Side-chain swaps in an antibody Fv against sulfurtransferase TusA

The target was the sulfurtransferase TusA from Burkholderiales.

Target sequence: MEFQKEVDASGLNCPLPILRAKKALAEMQSGEVLHIIATDPGSARDFSAFAKQTGNELIESREEGKTFHFLMRRR

Starting Fv, numbered sequentially along each chain: VH: QVQLVQSGAEVKKPGASVKVSCKAFGYTFTDFLIHWVRQAPGQGLEWVGWIVPSSGKTNYAQKFQGRVTMTRDTSISTAYMELSRLRSDDTAVYYCARKDEEEPGWAIWGQGTMVTVSS VL: DIQMTQSPSSVSASVGDRVTIACRASESISDDLNWYQQRPGKAPQLLIYAADNLASGVPSRFSGSGSGTDFTLTINSLQPEDFATYYCQQSWKSTRTFGGGTKLEIK

Co-folded model of the target and the binder:
Amino acid sequence: MEFQKEVDASGLNCPLPILRAKKALAEMQSGEVLHIIATDPGSARDFSAFAKQTGNELIESREEGKTFHFLMRRR
Amino acid sequence: QVQLVQSGAEVKKPGASVKVSCKAFGYTFTDFLIHWVRQAPGQGLEWVGWIVPSSGKTNYAQKFQGRVTMTRDTSISTAYMELSRLRSDDTAVYYCARKDEEEPGWAIWGQGTMVTVSS
Amino acid sequence: DIQMTQSPSSVSASVGDRVTIACRASESISDDLNWYQQRPGKAPQLLIYAADNLASGVPSRFSGSGSGTDFTLTINSLQPEDFATYYCQQSWKSTRTFGGGTKLEIK
């Protein structure tokens, strides 16, 4: 899937991946898609909760090895 | 101490391939992406692509699609970049780099690997 | 891909001078602009991240500014170790791109 911005949050621990994604989404236009790369073990739960709390759509949540990939659509 | 150490200089003929290695020290190799950047003599920096060490997932600059393959061996904390069908304009220093622990910029760089392509 | 245009391509200056280097992105990248310093024969070193944040250990005579498409790196009171090549880089898209570089030479 095509995306407009990428955040490399590898090596960061909670809550930093969420904070970086939040900053990125605030800089994006509605409908644009953010790709987030994270390695924090709680990331799948955290990004699911973040999407619900903010209304940004979590399009894809994938765990590959110990790395998470999220696609989020800016509301 | 976080460090990236690259393989030594290579001399190749046009049409050949080269494989450069980048060994990681002082951190958990699978926690960070490895980026590859090249620099032709007297020229600027050019991003080649990245690899996710834990999965092997890659993203390449369009210019290199079909000629570059990035791999890794997590058992020895080493990333590789292979460039095929070499041309004289592939002559460059090839760097691996990693982002800072907390900030988005690339603070950790390998020492560079000179690849010379000549007839 | 986002094109990054640096100007000037080279500048000649003396120790103690103030130098400003410009970088322009072909589309908005907000503040996702990094600056690197490269001394001859060495790997690049991170200087500034996110447009205006100094990397660890970077002297305060360096500063960055800008947002959107237009960015500047300023060096106040040049020191001998500052004669190097400077590159901007966008980190907005996955496909990173660099400016063409600005070589800062001793006058």

Nothing was measured at the bench; all structures and effects on binding were computed predictions.

1. The first mutant carried heavy V52S, in CDR-H2, where valine had rested against target Thr67. The swap was computed to be unfavorable, and the starting design remained the incumbent, the best design so far. Serine only grazed Thr67, and two other contacts disappeared: heavy Thr30 against target Lys66, and the hydrogen bond from heavy Trp50 to target Glu6. The branched, nonpolar valine probably filled space that serine could not, helping to seat its neighbors.

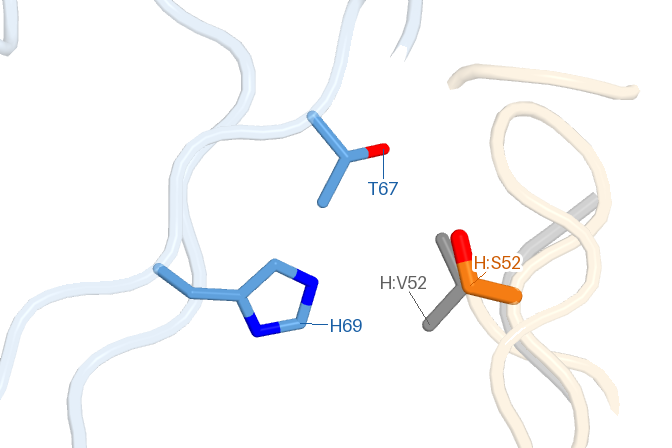
Heavy V52S is shown with the old side chain in gray, the new one in orange, and target Thr67 and His69 in blue. The close-ups each come from a single predicted structure, whose polar contacts are dashed; a bond that most other predictions lack is treated as absent in the text.

2. Heavy E103D shortened a CDR-H3 glutamate that had formed a salt bridge with target Arg20. The predicted effect was neutral, so the incumbent stayed. Aspartate, with the same charge but one methylene fewer, hardly reached Arg20. The bridge therefore seemed to contribute little, as often happens when water competes for a pair of charged groups.

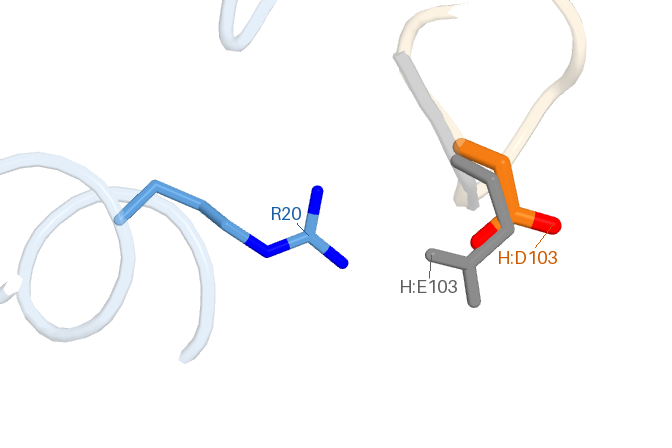
Heavy E103D is shown beside target Arg20.

3. Heavy S54I replaced a CDR-H2 serine that had hydrogen-bonded to target Thr67. This mutant was computed to be strongly unfavorable and was dropped. It could not be placed on the target with confidence, leaving no new contacts to interpret. Isoleucine has no hydroxyl and branches close to the backbone, so a lost hydrogen bond, crowding or both may have been responsible.

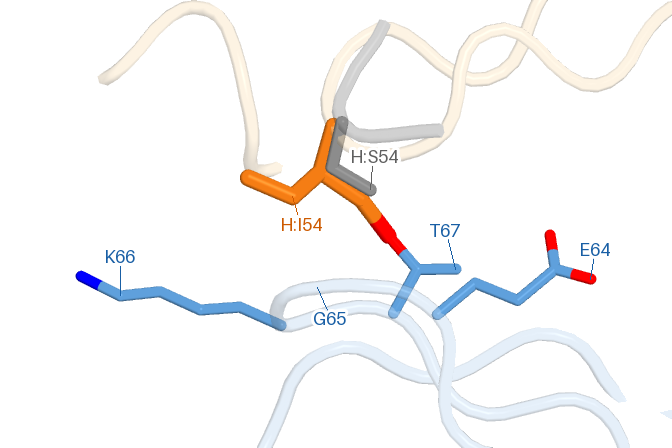
Heavy S54I appears with target Glu64, Gly65, Lys66 and Thr67.

4. In CDR-H3, heavy K99N changed a lysine that had lain against target Asp8 and Ser10 and hydrogen-bonded to the Ser10 backbone. The predicted effect was strongly negative, and the incumbent held. No reliable bound arrangement emerged. Asparagine is shorter and uncharged, and plausibly could neither reach that backbone nor complement the acidic Asp8.

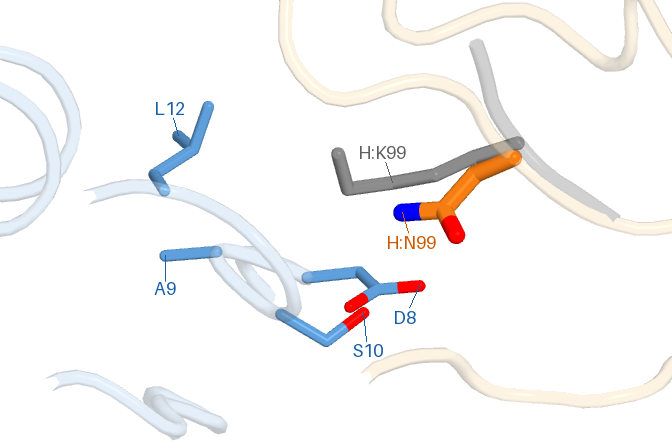
Heavy K99N is overlaid on the earlier design's pose, with target Asp8, Ala9, Ser10 and Leu12.

5. Light D32E lengthened a CDR-L1 aspartate that had made a salt bridge with target Lys5 while sitting near the like charge of target Glu27. Computed to be unfavorable, the swap was not kept. Glutamate retained the bridge, packed against Lys5 and no longer lay close to Glu27, so the local contacts did not explain the loss. Elsewhere, heavy Lys57 came near the positive target Arg62, perhaps a sign that the longer side chain had shifted the fit.

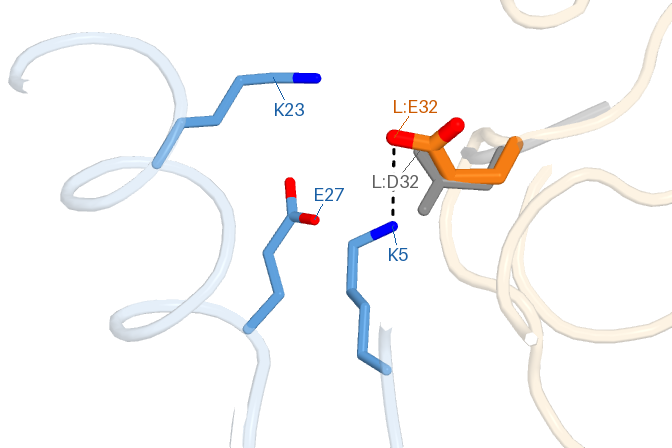
Light D32E is shown among target Lys5, Lys23 and Glu27.

6. Heavy K57R exchanged one positive residue for another in CDR-H2, where lysine had leaned on target His69. The predicted effect was positive, and this mutant became the incumbent. Arginine kept that packing while adding a hydrogen bond to His69 and a salt bridge with target Glu64. Its broad guanidinium group can donate hydrogen bonds in several directions, which probably let it engage both strand residues at once.

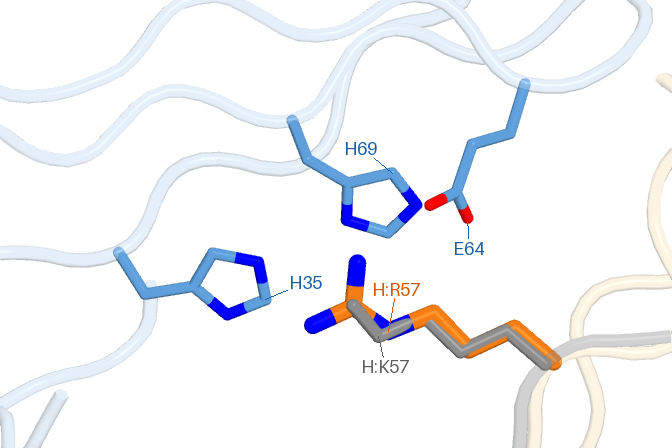
Heavy K57R appears with target His35, Glu64 and His69.

7. With heavy Arg57 carried forward, heavy E101G removed a CDR-H3 side chain from a position that had only brushed target Gly11 and Leu12. The swap was computed to be about neutral and was not adopted. Glycine stayed in marginal contact with Leu12, and neighboring heavy Glu102 gained packing against target Leu16. The glutamate at heavy position 101 appeared dispensable, although removing it brought no clear benefit in this setting.

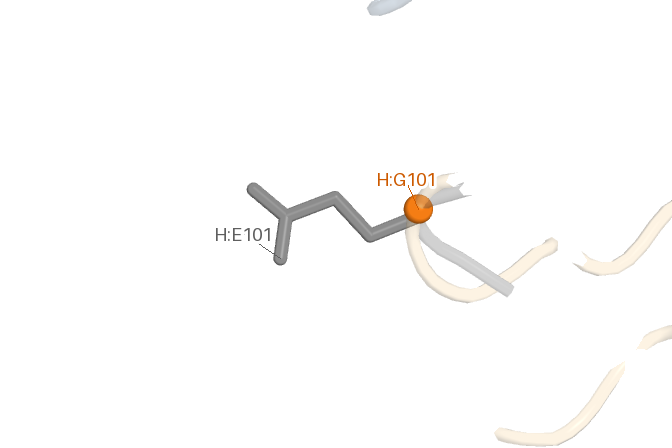
Heavy E101G is shown with no target residue near enough to draw.

8. Heavy K99R replaced the lysine that had contacted target Asp8 and Ser10 and bonded to the Ser10 backbone. Here the predicted effect was negative, leaving the incumbent in place. Arginine hydrogen-bonded to the backbones of both residues and packed against target Asp8 and Leu12. Backbone hydrogen bonds also appeared from heavy Asp31 to target Thr39 and from heavy Leu33 to target Ser10. However, the new arginine lay near target Arg20, and repulsion or a strained loop may have outweighed the added contacts.

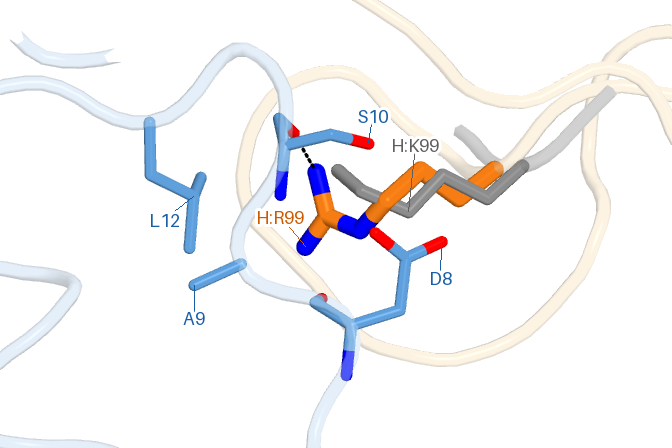
Heavy K99R is shown with target Asp8, Ala9, Ser10 and Leu12.

9. Heavy K99R/E101G combined the two swaps, altering the lysine on target Asp8 and Ser10 and the glutamate that had skimmed target Gly11 and Leu12. The pair was computed to be favorable, and both joined heavy K57R in a new incumbent. Heavy Arg99 again bonded to the two backbones, but now also formed a salt bridge with Asp8 and a further hydrogen bond to Ser10. It remained near target Arg20, while heavy Glu102 packed against target Leu16. Since neither swap had helped alone, the gain belonged to the combination. Glycine may have loosened the loop, or removed a competing negative charge, so that arginine could pair with Asp8.

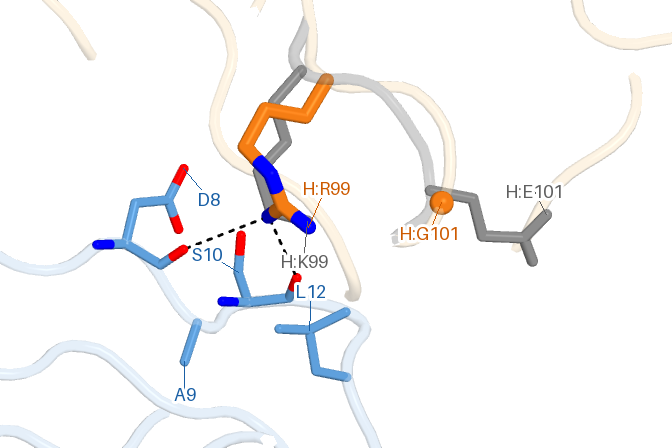
Heavy K99R/E101G is shown alongside target Asp8, Ala9, Ser10 and Leu12.

10. Heavy R99K/light W92F changed both chains. The arginine had engaged target Asp8 and Ser10; the CDR-L3 tryptophan had covered target Lys5, Glu27 and Met28 and hydrogen-bonded to the backbones of target Gln4 and Glu6. The predicted effect was strongly negative, and neither swap was kept. Lysine retained only packing on Asp8 and the Ser10 backbone bond, and phenylalanine only packing on Lys5. Heavy Arg57 also lost its hydrogen bond to target His69 and approached target Arg62. The reversion alone would have recreated mutant 7, giving back the latest gain. Losing tryptophan's larger ring and its NH donor probably added to the cost, although light W92F was never tried alone.

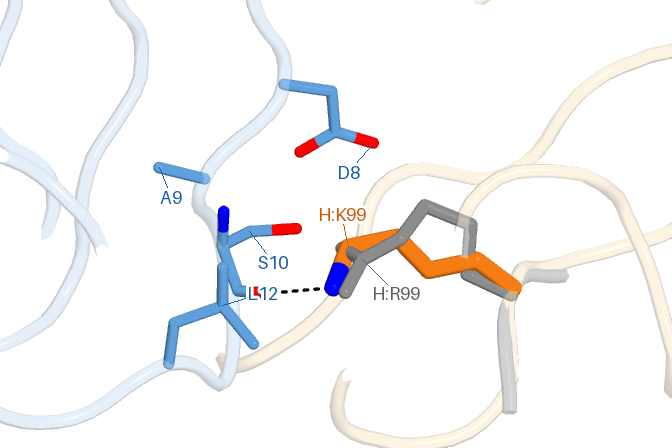
The heavy R99K swap appears with target Asp8, Ala9, Ser10 and Leu12.

11. Heavy S54E/light R96Y replaced the serine that now touched target Lys66 as well as bonding to Thr67, and a CDR-L3 arginine salt-bridged to target Glu6. The incumbent stood, as this mutant was computed to be highly unfavorable. Glutamate lay against target Gly65 and Lys66 and bonded to the Lys66 backbone instead of Thr67, while tyrosine offered Glu6 a hydrogen bond without a countercharge. Among other shifts, heavy Leu33 and Trp50 gained contacts, but heavy Arg57 and Arg99 lost hydrogen bonds to target His69 and Ser10, respectively. Losing the Thr67 bond or the Glu6 bridge could each have mattered, and their shares could not be separated.

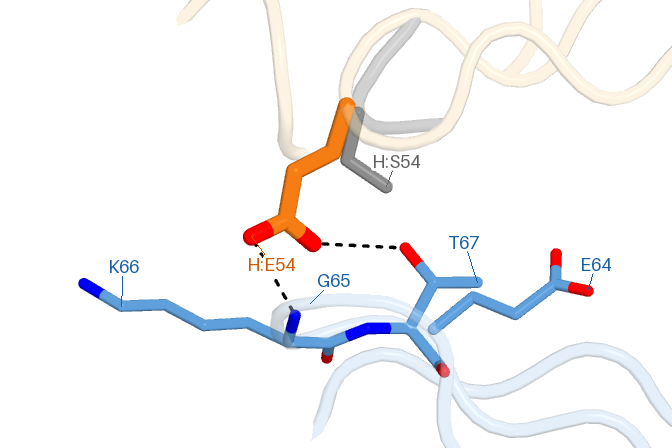
The heavy S54E swap is shown with target Glu64, Gly65, Lys66 and Thr67.

12. Light S91D put an acid in CDR-L3, where serine had made only glancing contact with target Lys5 and Glu6. The predicted effect was positive, making this mutant the incumbent. Aspartate touched the same residues just as lightly, so direct contacts did not account for the gain. Longer-range attraction to Lys5 was one possible reason, though the acidic Glu6 was also nearby.

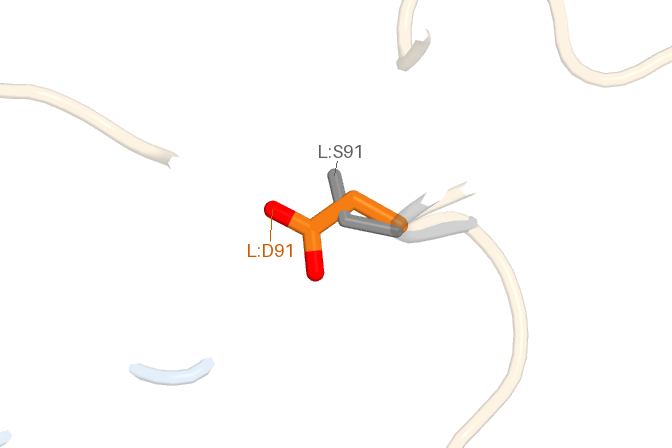
Light S91D is shown without target residues, none being close enough to draw.

13. Heavy S54V altered the serine lying against target Lys66 and hydrogen-bonded to Thr67. The swap was computed to be very unfavorable and was discarded. As with isoleucine, no trustworthy pose was obtained. Even the smaller valine was not tolerated, suggesting that this site needed serine's hydroxyl, its compactness or both.

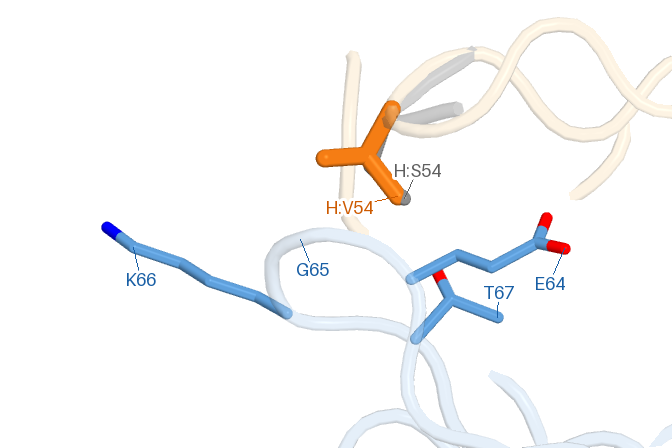
Heavy S54V appears beside target Glu64, Gly65, Lys66 and Thr67.

14. Heavy R57T replaced the arginine that had salt-bridged to target Glu64 and both packed against and bonded to target His69. The predicted effect was large and negative, so arginine stayed. Threonine managed a hydrogen bond to Glu64 but lost His69, and heavy Ser54 no longer rested on target Lys66. A short, neutral side chain apparently lacked the reach and charge to hold both partners.

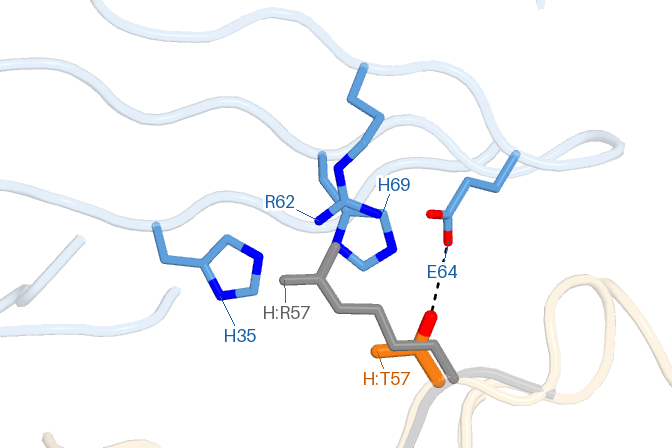
Heavy R57T is shown with target His35, Arg62, Glu64 and His69.

15. Heavy S55Y introduced an aromatic ring where a CDR-H2 serine had sat against target Glu64. It was computed to be strongly unfavorable, and the incumbent was unchanged. The mutant's position on the target was too uncertain to assign contacts. Tyrosine may simply have been too large for a loop lying so close to the target.

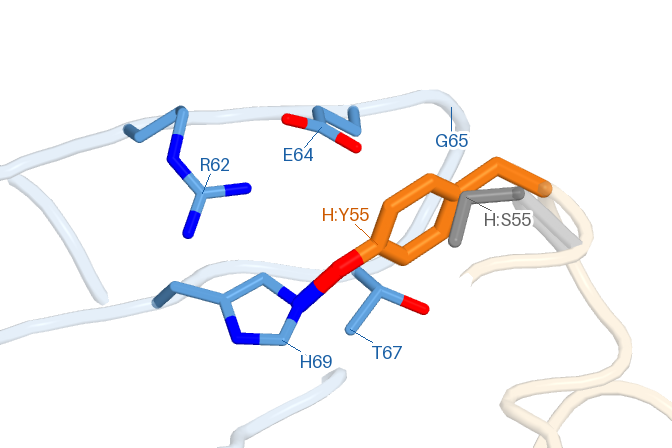
Heavy S55Y appears among target Arg62, Glu64, Gly65, Thr67 and His69.

The best design overall was mutant 12, carrying heavy K57R/K99R/E101G and light S91D. Relative to the start, these swaps together were computed to be strongly favorable, and the interface was predicted with confidence.

Final sequence: VH: QVQLVQSGAEVKKPGASVKVSCKAFGYTFTDFLIHWVRQAPGQGLEWVGWIVPSSGRTNYAQKFQGRVTMTRDTSISTAYMELSRLRSDDTAVYYCARRDGEEPGWAIWGQGTMVTVSS VL: DIQMTQSPSSVSASVGDRVTIACRASESISDDLNWYQQRPGKAPQLLIYAADNLASGVPSRFSGSGSGTDFTLTINSLQPEDFATYYCQQDWKSTRTFGGGTKLEIK

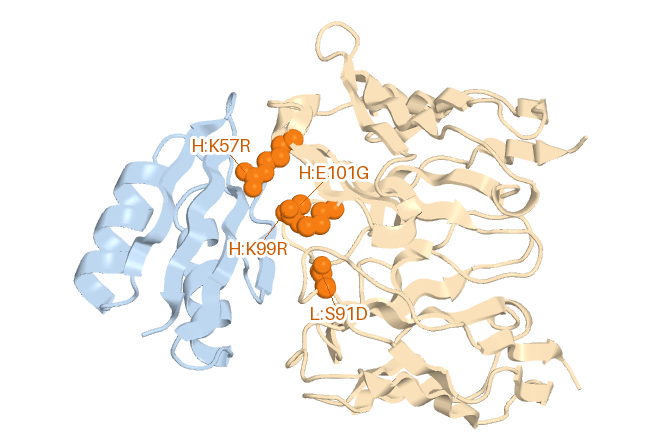
The whole final complex is shown with the target in pale blue, the binder in pale orange, and the side chains that differ from the start as orange spheres.

On the heavy chain, the predictions favored arginine at position 57 to span target Glu64 and His69. They also favored arginine at 99 to engage target Asp8 and Ser10, but only when glycine at 101 accompanied it. Along target Glu64 to Thr67, they preferred a close fit from heavy Val52, Ser54 and Ser55. Heavy Leu33 and Trp50 covered target Ile37, though neither was varied.

On the light chain, the predictions favored aspartate at 91, and aspartate over glutamate at 32, opposite target Lys5. They also supported keeping the broad ring of light Trp92 over target Lys5, Glu27 and Met28, and the charge of light Arg96 against target Glu6, although that evidence came only from double mutants.

The changes to avoid, by these predictions, were larger side chains at heavy 54 and 55, serine at heavy 52, and short, neutral residues at heavy 57 and 99.